# A minibinder against a Flavobacteriales beta-lactamase superfamily protein

The starting design is a 63-residue minibinder that rests its second and third helices against a helix, strands and loops of its target, a beta-lactamase superfamily domain-containing protein from Flavobacteriales. All structures and changes in binding here come from computation, not experiment.

Target sequence: MRLLFTMLLLCLSFTMKAQDTTITAKFIGNCGLYLTDGHSHLYIDFPYKSGAHKYMEYDAGELDSIQENAIFLFTHHHSDHYSRKLMRKTKQAKGGKVFGNWNAGELDSLKETFTIEAIKTSHRFSMKHYSYVVTWHGKRFYFSGDTASTKEVSTLENIDWAFINPWLFMKLQRERIKIDTDFYALYHFYPTQVLPEEKPDNVFFLMNQGEQLILHKKEEESAEK

Starting binder: MSKLIEKFEERLKAFEKSGENDPFEAWLMMMFFLDENSDSISPEEIPEISEIFKEFMKERFGR

In silico complex, binder last:
């Protein structure tokens, strides 16, 4: 006699509790950003040379500020974003790890700290370009690099901060594409470019090397008066 | 005056005639112009466009 058994679907909810901590970003020029929670250190691109377009170059003091065992993540190999020689010297002096299009399959090695999704995107005159979504402490950060393609970013969900070059931002506006992000931080401006005095409240402009954003503020304990 | 600068000045006149009163829309118009001409614009022309735009914003929106 075979009994009809009712499958009780036990949904084992593995709730991964995100550690609530403050996350800051420092703008170091061009698409270069330094993110930290006070314990781990993430660089996304590093402005090495301006080239013919006169983009921003790194501040010399930024090299001295590089933390031990930092993680470097690169969108592509153009010199206004990356230098192999500089990264080799940095690893020798400070340790750490360097990731880019050549080793994006190794990003899962960082999963104890960051979940990083590498999104292959197009960029003019680049054979391989990646945009990234970094999940850190339950917050999601998008980094466009230099892509102007709206297709990939338009499919993303629940982004807290989108770091977007101005050409991609402009194309999203022209095409009336609304992406799922709480905030925009625009970067990769010409140093001489005019910024608007008035703007949407959730749009920020990164023009001043060394300026900081609070991407997430740790929830305060019981109110103090 | 470069041909590109003349094009930008024509774009500013068209924006003024549109009656748009939002300064952010004016900035977006400049960004659309830069994108449309990205293959032909030189780095030296960016400061010139920026200065012309600043004067337009001052006259149009009263800084």
């Amino acid at each position: 006699m075979r009994l009809l058994f009712t499958m009780l679907l036990l949904c084992l909810s593995f709730t991964m509790k995100a550690q609530d901590t403050t996350i800051t970003a420092k703008f170091i020029g061009n698409c270069g950003l330094y993110l930290t929670d006070g314990h781990s250190h993430l660089y996304i691109d590093f402005p090495y040379k301006s080239g013919a377009h006169k983009y921003m170059e790194y501040d010399a003091g930024e090299l001295d500020s590089i933390q031990e065992n930092a993680i470097f993540l690169f969108t592509h190999h153009h010199s206004d974003h990356y230098s192999r020689k500089l990264m080799r010297k940095t690893k020798q002096a400070k340790g750490g790890k360097v990731f880019g299009n050549w080793n994006a399959g190794e990003l899962d090695s960082l999963k104890e700290t960051f979940t990083i999704e590498a999104i292959k995107t197009s960029h003019r005159f680049s054979m391989k370009h990646y945009s990234y979504v970094v999940t850190w402490h339950g917050k999601r950060f998008y980094f466009s690099g230099d892509t102007a393609s709206t297709k990939e970013v338009s499919t993303l969900e629940n982004i807290d901060w989108a770091f977007i070059n101005p050409w991609l931002f402009m194309k999203l506006q022209r095409e009336r594409i609304k992406i799922d992000t709480d905030f925009y931080a625009l970067y990769h401006f010409y140093p001489t470019q005019v910024l608007p005095e008035e703007k949407p409240d959730n749009v920020f402009f990164l023009m001043n090397q060394g300026e900081q954003l609070i991407l997430h503020k740790k929830e305060e304990e019981s109110a103090e008066k | 005056m470069s041909k590109l600068i003349e094009k930008f000045e024509e774009r500013l006149k068209a924006f003024e005639k549109s009656g748009e009163n939002d300064p952010f829309e004016a900035w977006l118009m400049m960004m659309f112009f830069l994108d449309e001409n990205s293959d032909s614009i030189s780095p030296e022309e960016i400061p010139e466009i920026s200065e012309i735009f600043k004067e337009f914003m001052k006259e149009r929106f009263g800084r």

On binder helix 2, F24 and W27 cover a hydrophobic patch that includes target F169, F189 and P196, while M31, F32 and D35 meet target M170. Helix 3 follows the target loop from Y190 to V194. Every substitution below is in the binder.

## The hydrophobic patch and its rim

What comes of F to V at position 24, F to I at 32 and F to S at 53?

The modelled interface deteriorates. Beforehand, F24 lies against target F169, P196, K199 and P200, F32 against target M170 and R174, and F53 against target V194. The variant cannot be placed reliably, perhaps because smaller side chains leave too much hydrophobic surface uncovered.

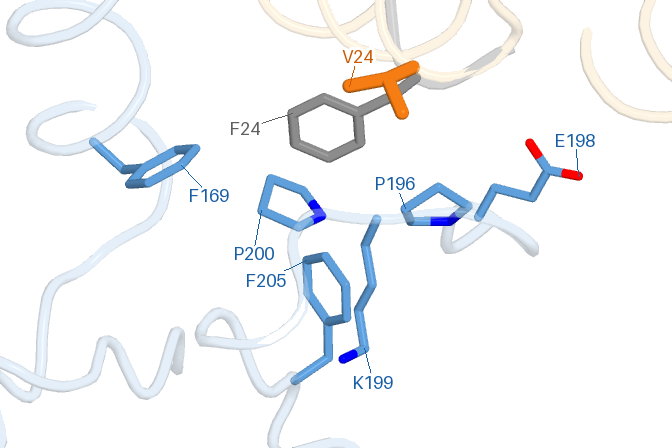
F to V at position 24, overlaid on the earlier pose near target F169 and P196, with the old side chain gray, the new orange and target residues blue. These views use one predicted model apiece and draw its polar contacts as dashes; the text follows the consensus of the predictions, so the two can differ.

How about F to Q at position 24, F to I at 32 and L to K at 34?

This step is computed to be unfavorable, and its pose is uncertain. L34 only grazes target Q193, so suspicion falls more on the lost rings. Polar glutamine seems a poor match for target F169 and the nearby prolines.

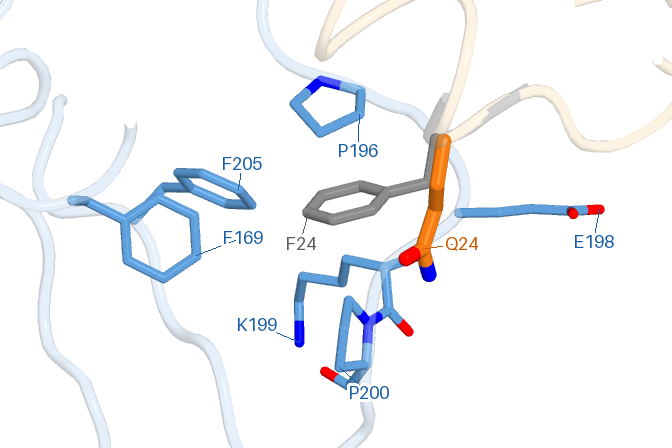
F to Q at position 24, overlaid on the earlier pose beside target F169, P196 and P200.

What do D to H at position 39 and R to K at 63 do?

Predicted affinity is about the same, and neither is kept. On helix 2, H39 trades a salt bridge with target R124 for a hydrogen bond. The terminal K63 gives up arginine's packing and salt bridge with target E197. Neither ion pair appears essential.

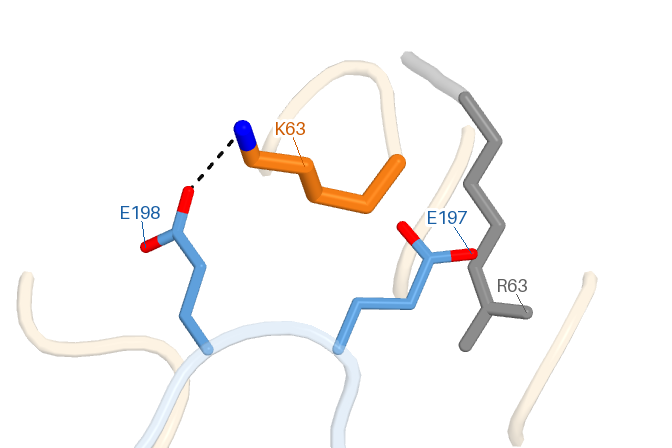
R to K at position 63, beside target E197 and E198.

And F to H at position 32, L to F at 34 and K to H at 54?

The variant comes out behind in the prediction. The substitutions replace side chains resting on target M170, R174 and V194 and add bulk near target Q193. Without a dependable pose, the cause stays open.

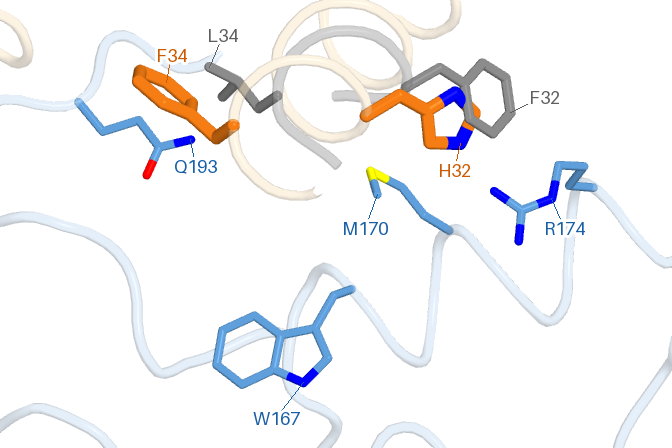
F to H at position 32 and L to F at 34, with target M170, R174 and Q193.

What follows from L to V at position 34 and D to E at 35?

The prediction hardly moves, so the starting design remains the working design. V34 gains contact with target Y190, while E35 keeps target W167 but loses M170 and the R174 salt bridge. Binder R63 also stops packing against target E197. Gains and losses may cancel.

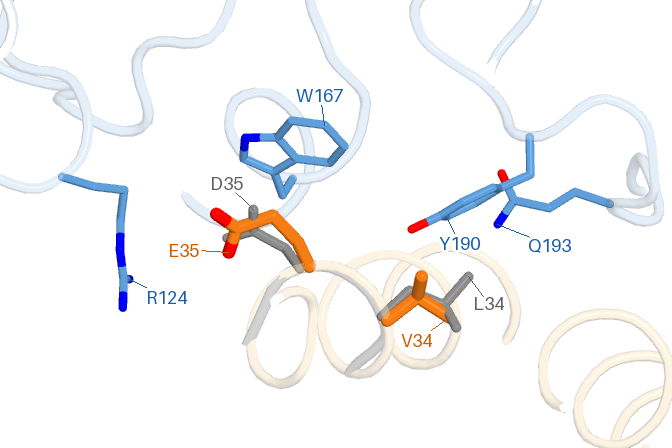
D to E at position 35 and L to V at 34 near target W167 and Y190, with the old binder overlaid on the new pose.

How does the design fare with D to S at position 35 and R to Q at 63?

The modelled interface improves, and both substitutions enter the working design. S35 still touches target W167 and Q63 target E197, but each loses a salt bridge, so the contacts do not explain the gain. Neutral side chains may cost less to withdraw from water.

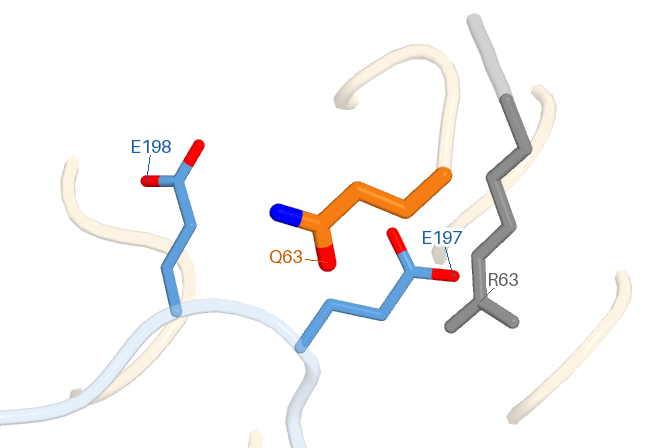
R to Q at position 63, next to target E197 and E198.

## Around target F169

What happens with F to Y at position 24, L to K at 28 and I to V at 46?

The step is computed to be roughly neutral and is not carried forward. Y24 retains target P196, K199 and P200 but loses F169. On helix 2, K28 meets target M170 instead of F169 and Q173, and on helix 3, V46 stays against target Y190. Binder W27 loses target L186.

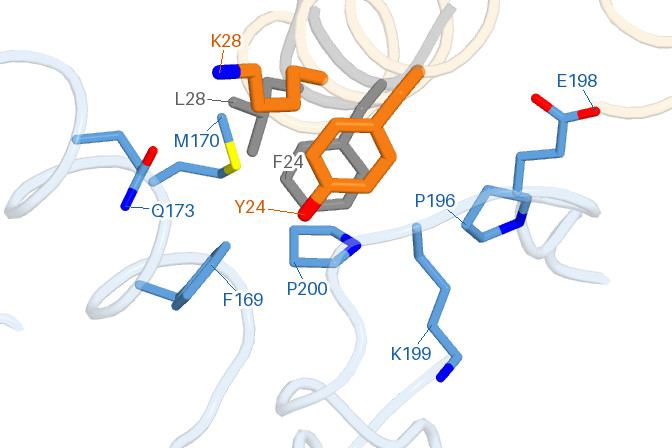
F to Y at position 24 and L to K at 28, among target F169, M170 and P196.

What about F to V at position 24 with F to Y at 53?

The pair is predicted to destabilize the complex, leaving no trustworthy pose. Valine probably cannot span target F169 and P200 as phenylalanine does, though the added hydroxyl near target V194 could also matter.

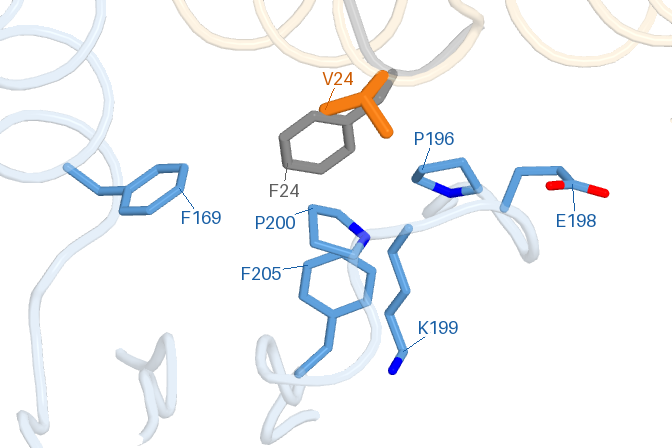
F to V at position 24, facing target F169, P196 and P200.

Where do L to R at position 28, D to V at 39 and I to L at 46 lead?

Predicted affinity is much lower. In the working design, L28 touches target F169 and Q173, D39 pairs with target R124, and I46 meets target Y190. The new arrangement is unclear, but a bulky charge beside a hydrophobic patch and a lost salt bridge may add up.

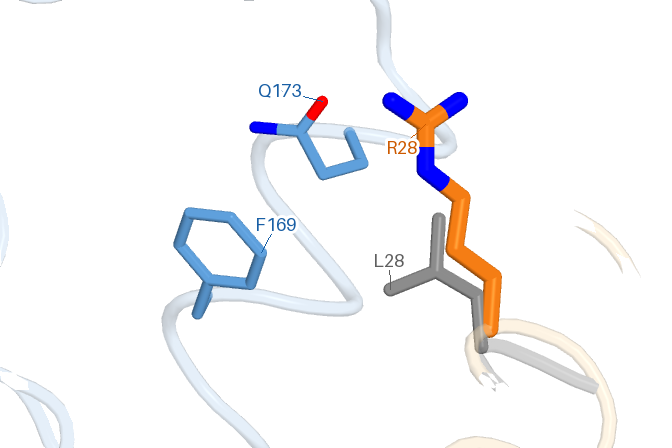
L to R at position 28, overlaid on the earlier pose by target F169 and Q173.

What is the effect of F to H at position 24 and F to Y at 32?

The modelled interface deteriorates sharply, and the binder finds no convincing placement. Both side chains remain aromatic, so a ring alone seems insufficient. Histidine is smaller and more polar than phenylalanine, which may suit the patch at target F169 poorly.

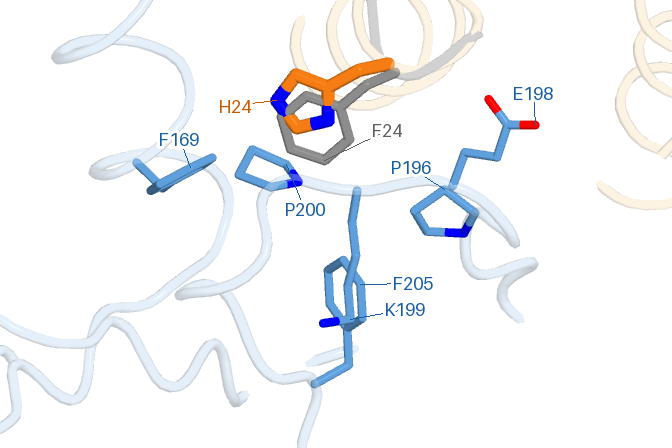
F to H at position 24, overlaid on the earlier pose near target F169, P196 and P200.

## The target's T192 loop and R174 helix

What results from L to Q at position 34, S to K at 38 and S to H at 50?

Predicted affinity is much higher, and all three join the working design. On helix 3, H50 keeps serine's hydrogen bond to the backbone of target T192, adds one to its side chain, and nestles against target Y190, T192 and Q193. Q34 makes only glancing contact and K38 sits near the like charge of target R124, so H50 is the likeliest contributor, though it is not tested alone. Elsewhere, binder M57 and Q63 gain contacts with the same loop, while W27 loses its hydrogen bond to it.

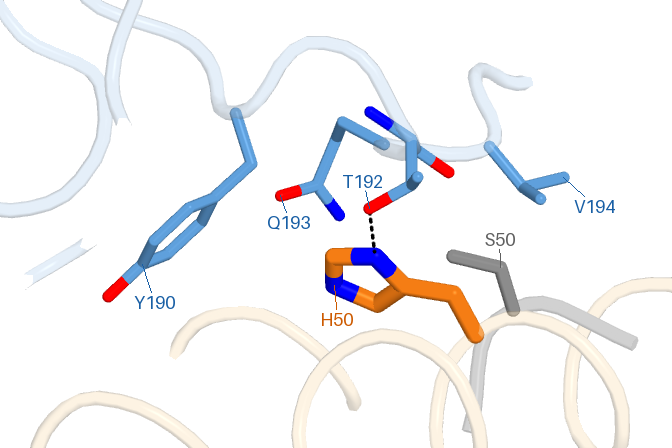
S to H at position 50, with target Y190, T192 and Q193.

How do F to E at position 32 and I to L at 46 compare?

They come out ahead in the prediction and are kept. E32 still lies against target M170 and now forms a salt bridge with target R174, as does binder E25. L46 preserves the contact with target Y190. Charge pairing plausibly suits this edge better than a ring does.

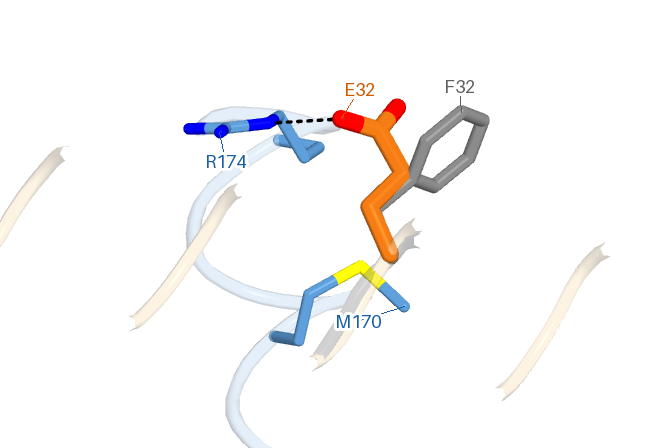
F to E at position 32, beside target M170 and R174.

What of F to V at position 24, M to L at 31 and K to A at 38?

The combination is computed to be unfavorable. V24 only brushes target E198, giving up F169, K199 and P200, and L31 loses target Q193. Binder P23, K54 and M57 also lose packing. Together these losses seem to outweigh removing the charge near target R124.

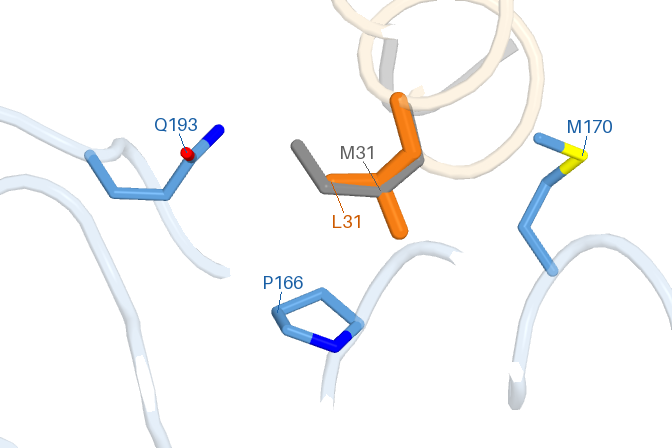
M to L at position 31, with target P166, M170 and Q193.

What changes with E to Y at position 25 and K to Q at 38?

The step is predicted to destabilize the complex greatly. On helix 2, E25 pairs with target R174, whereas Y25 makes no lasting contact. Q38 merely skims target H53 and R124, and binder Q34 gains packing against target Y190. The lost salt bridge is a plausible cause, but is not isolated.

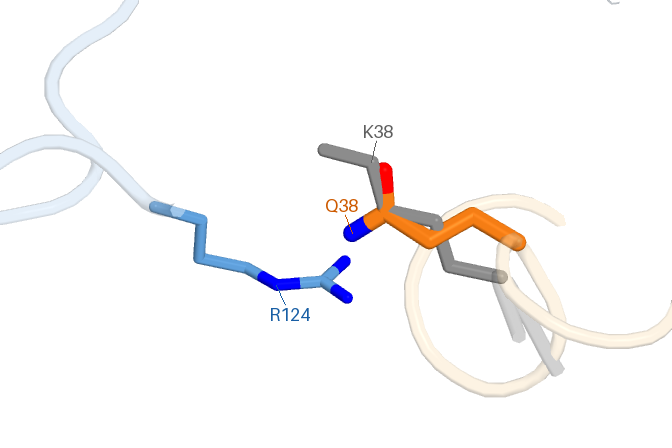
K to Q at position 38, near target R124.

And L to W at position 28, M to L at 31 and H to Y at 50?

This variant comes out far behind in the prediction, with its pose unresolved. Tryptophan may crowd target F169, M170 and Q173, branched leucine may fit target P166 less well than methionine, and tyrosine may not reproduce histidine's hydrogen bonds to target T192.

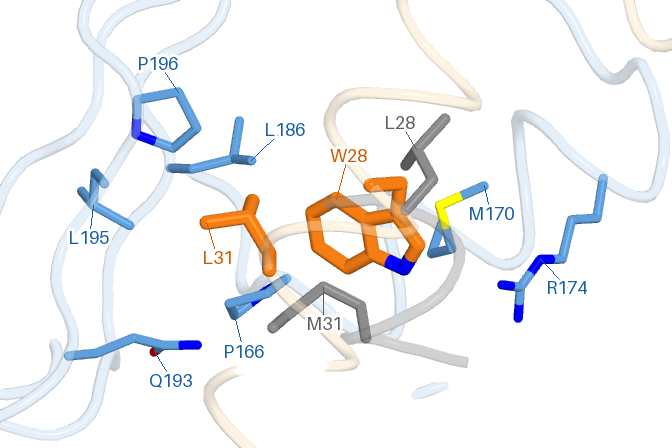
L to W at position 28 and M to L at 31, among target P166, M170 and Q193.

## The whole interface

The best design, far ahead of the start in the prediction, carries E32, Q34, S35, K38, L46, H50 and Q63.

Final binder: MSKLIEKFEERLKAFEKSGENDPFEAWLMMMEFQSENKDSISPEELPEIHEIFKEFMKERFGQ

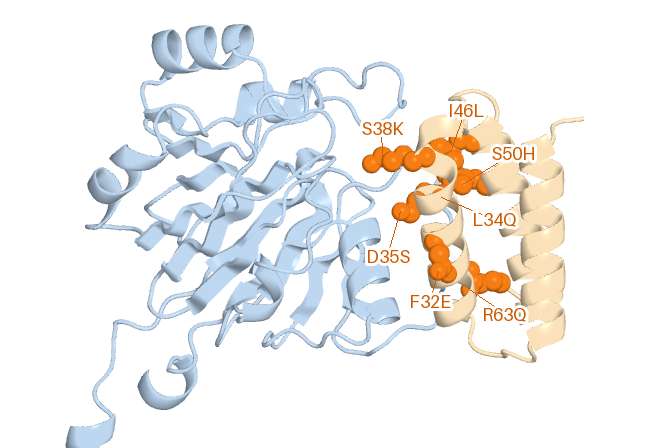
The final complex, with the target pale blue, the binder pale orange and side chains that differ from the start as orange spheres.

The predictions favor a hydrophobic center on binder helix 2, with F24, W27, L28 and M31 covering the surface around target P166, F169 and M170. W27 reaches broadly across it but is never substituted. On helix 3, they favor a histidine at position 50 that both packs and hydrogen bonds at target T192, an aliphatic residue at 46 against target Y190, and F53 against target V194.

At the rim, they favor acidic residues at binder positions 25 and 32 facing target R174, and neutral polar ones at 35 and 63. Since substitutions always come in groups, these preferences are inferences. The most consistent thing to avoid is a smaller or strongly polar side chain at position 24, where only tyrosine appears tolerated in place of phenylalanine. Replacing E25 or H50, or putting arginine or tryptophan at 28, also accompanies large predicted losses.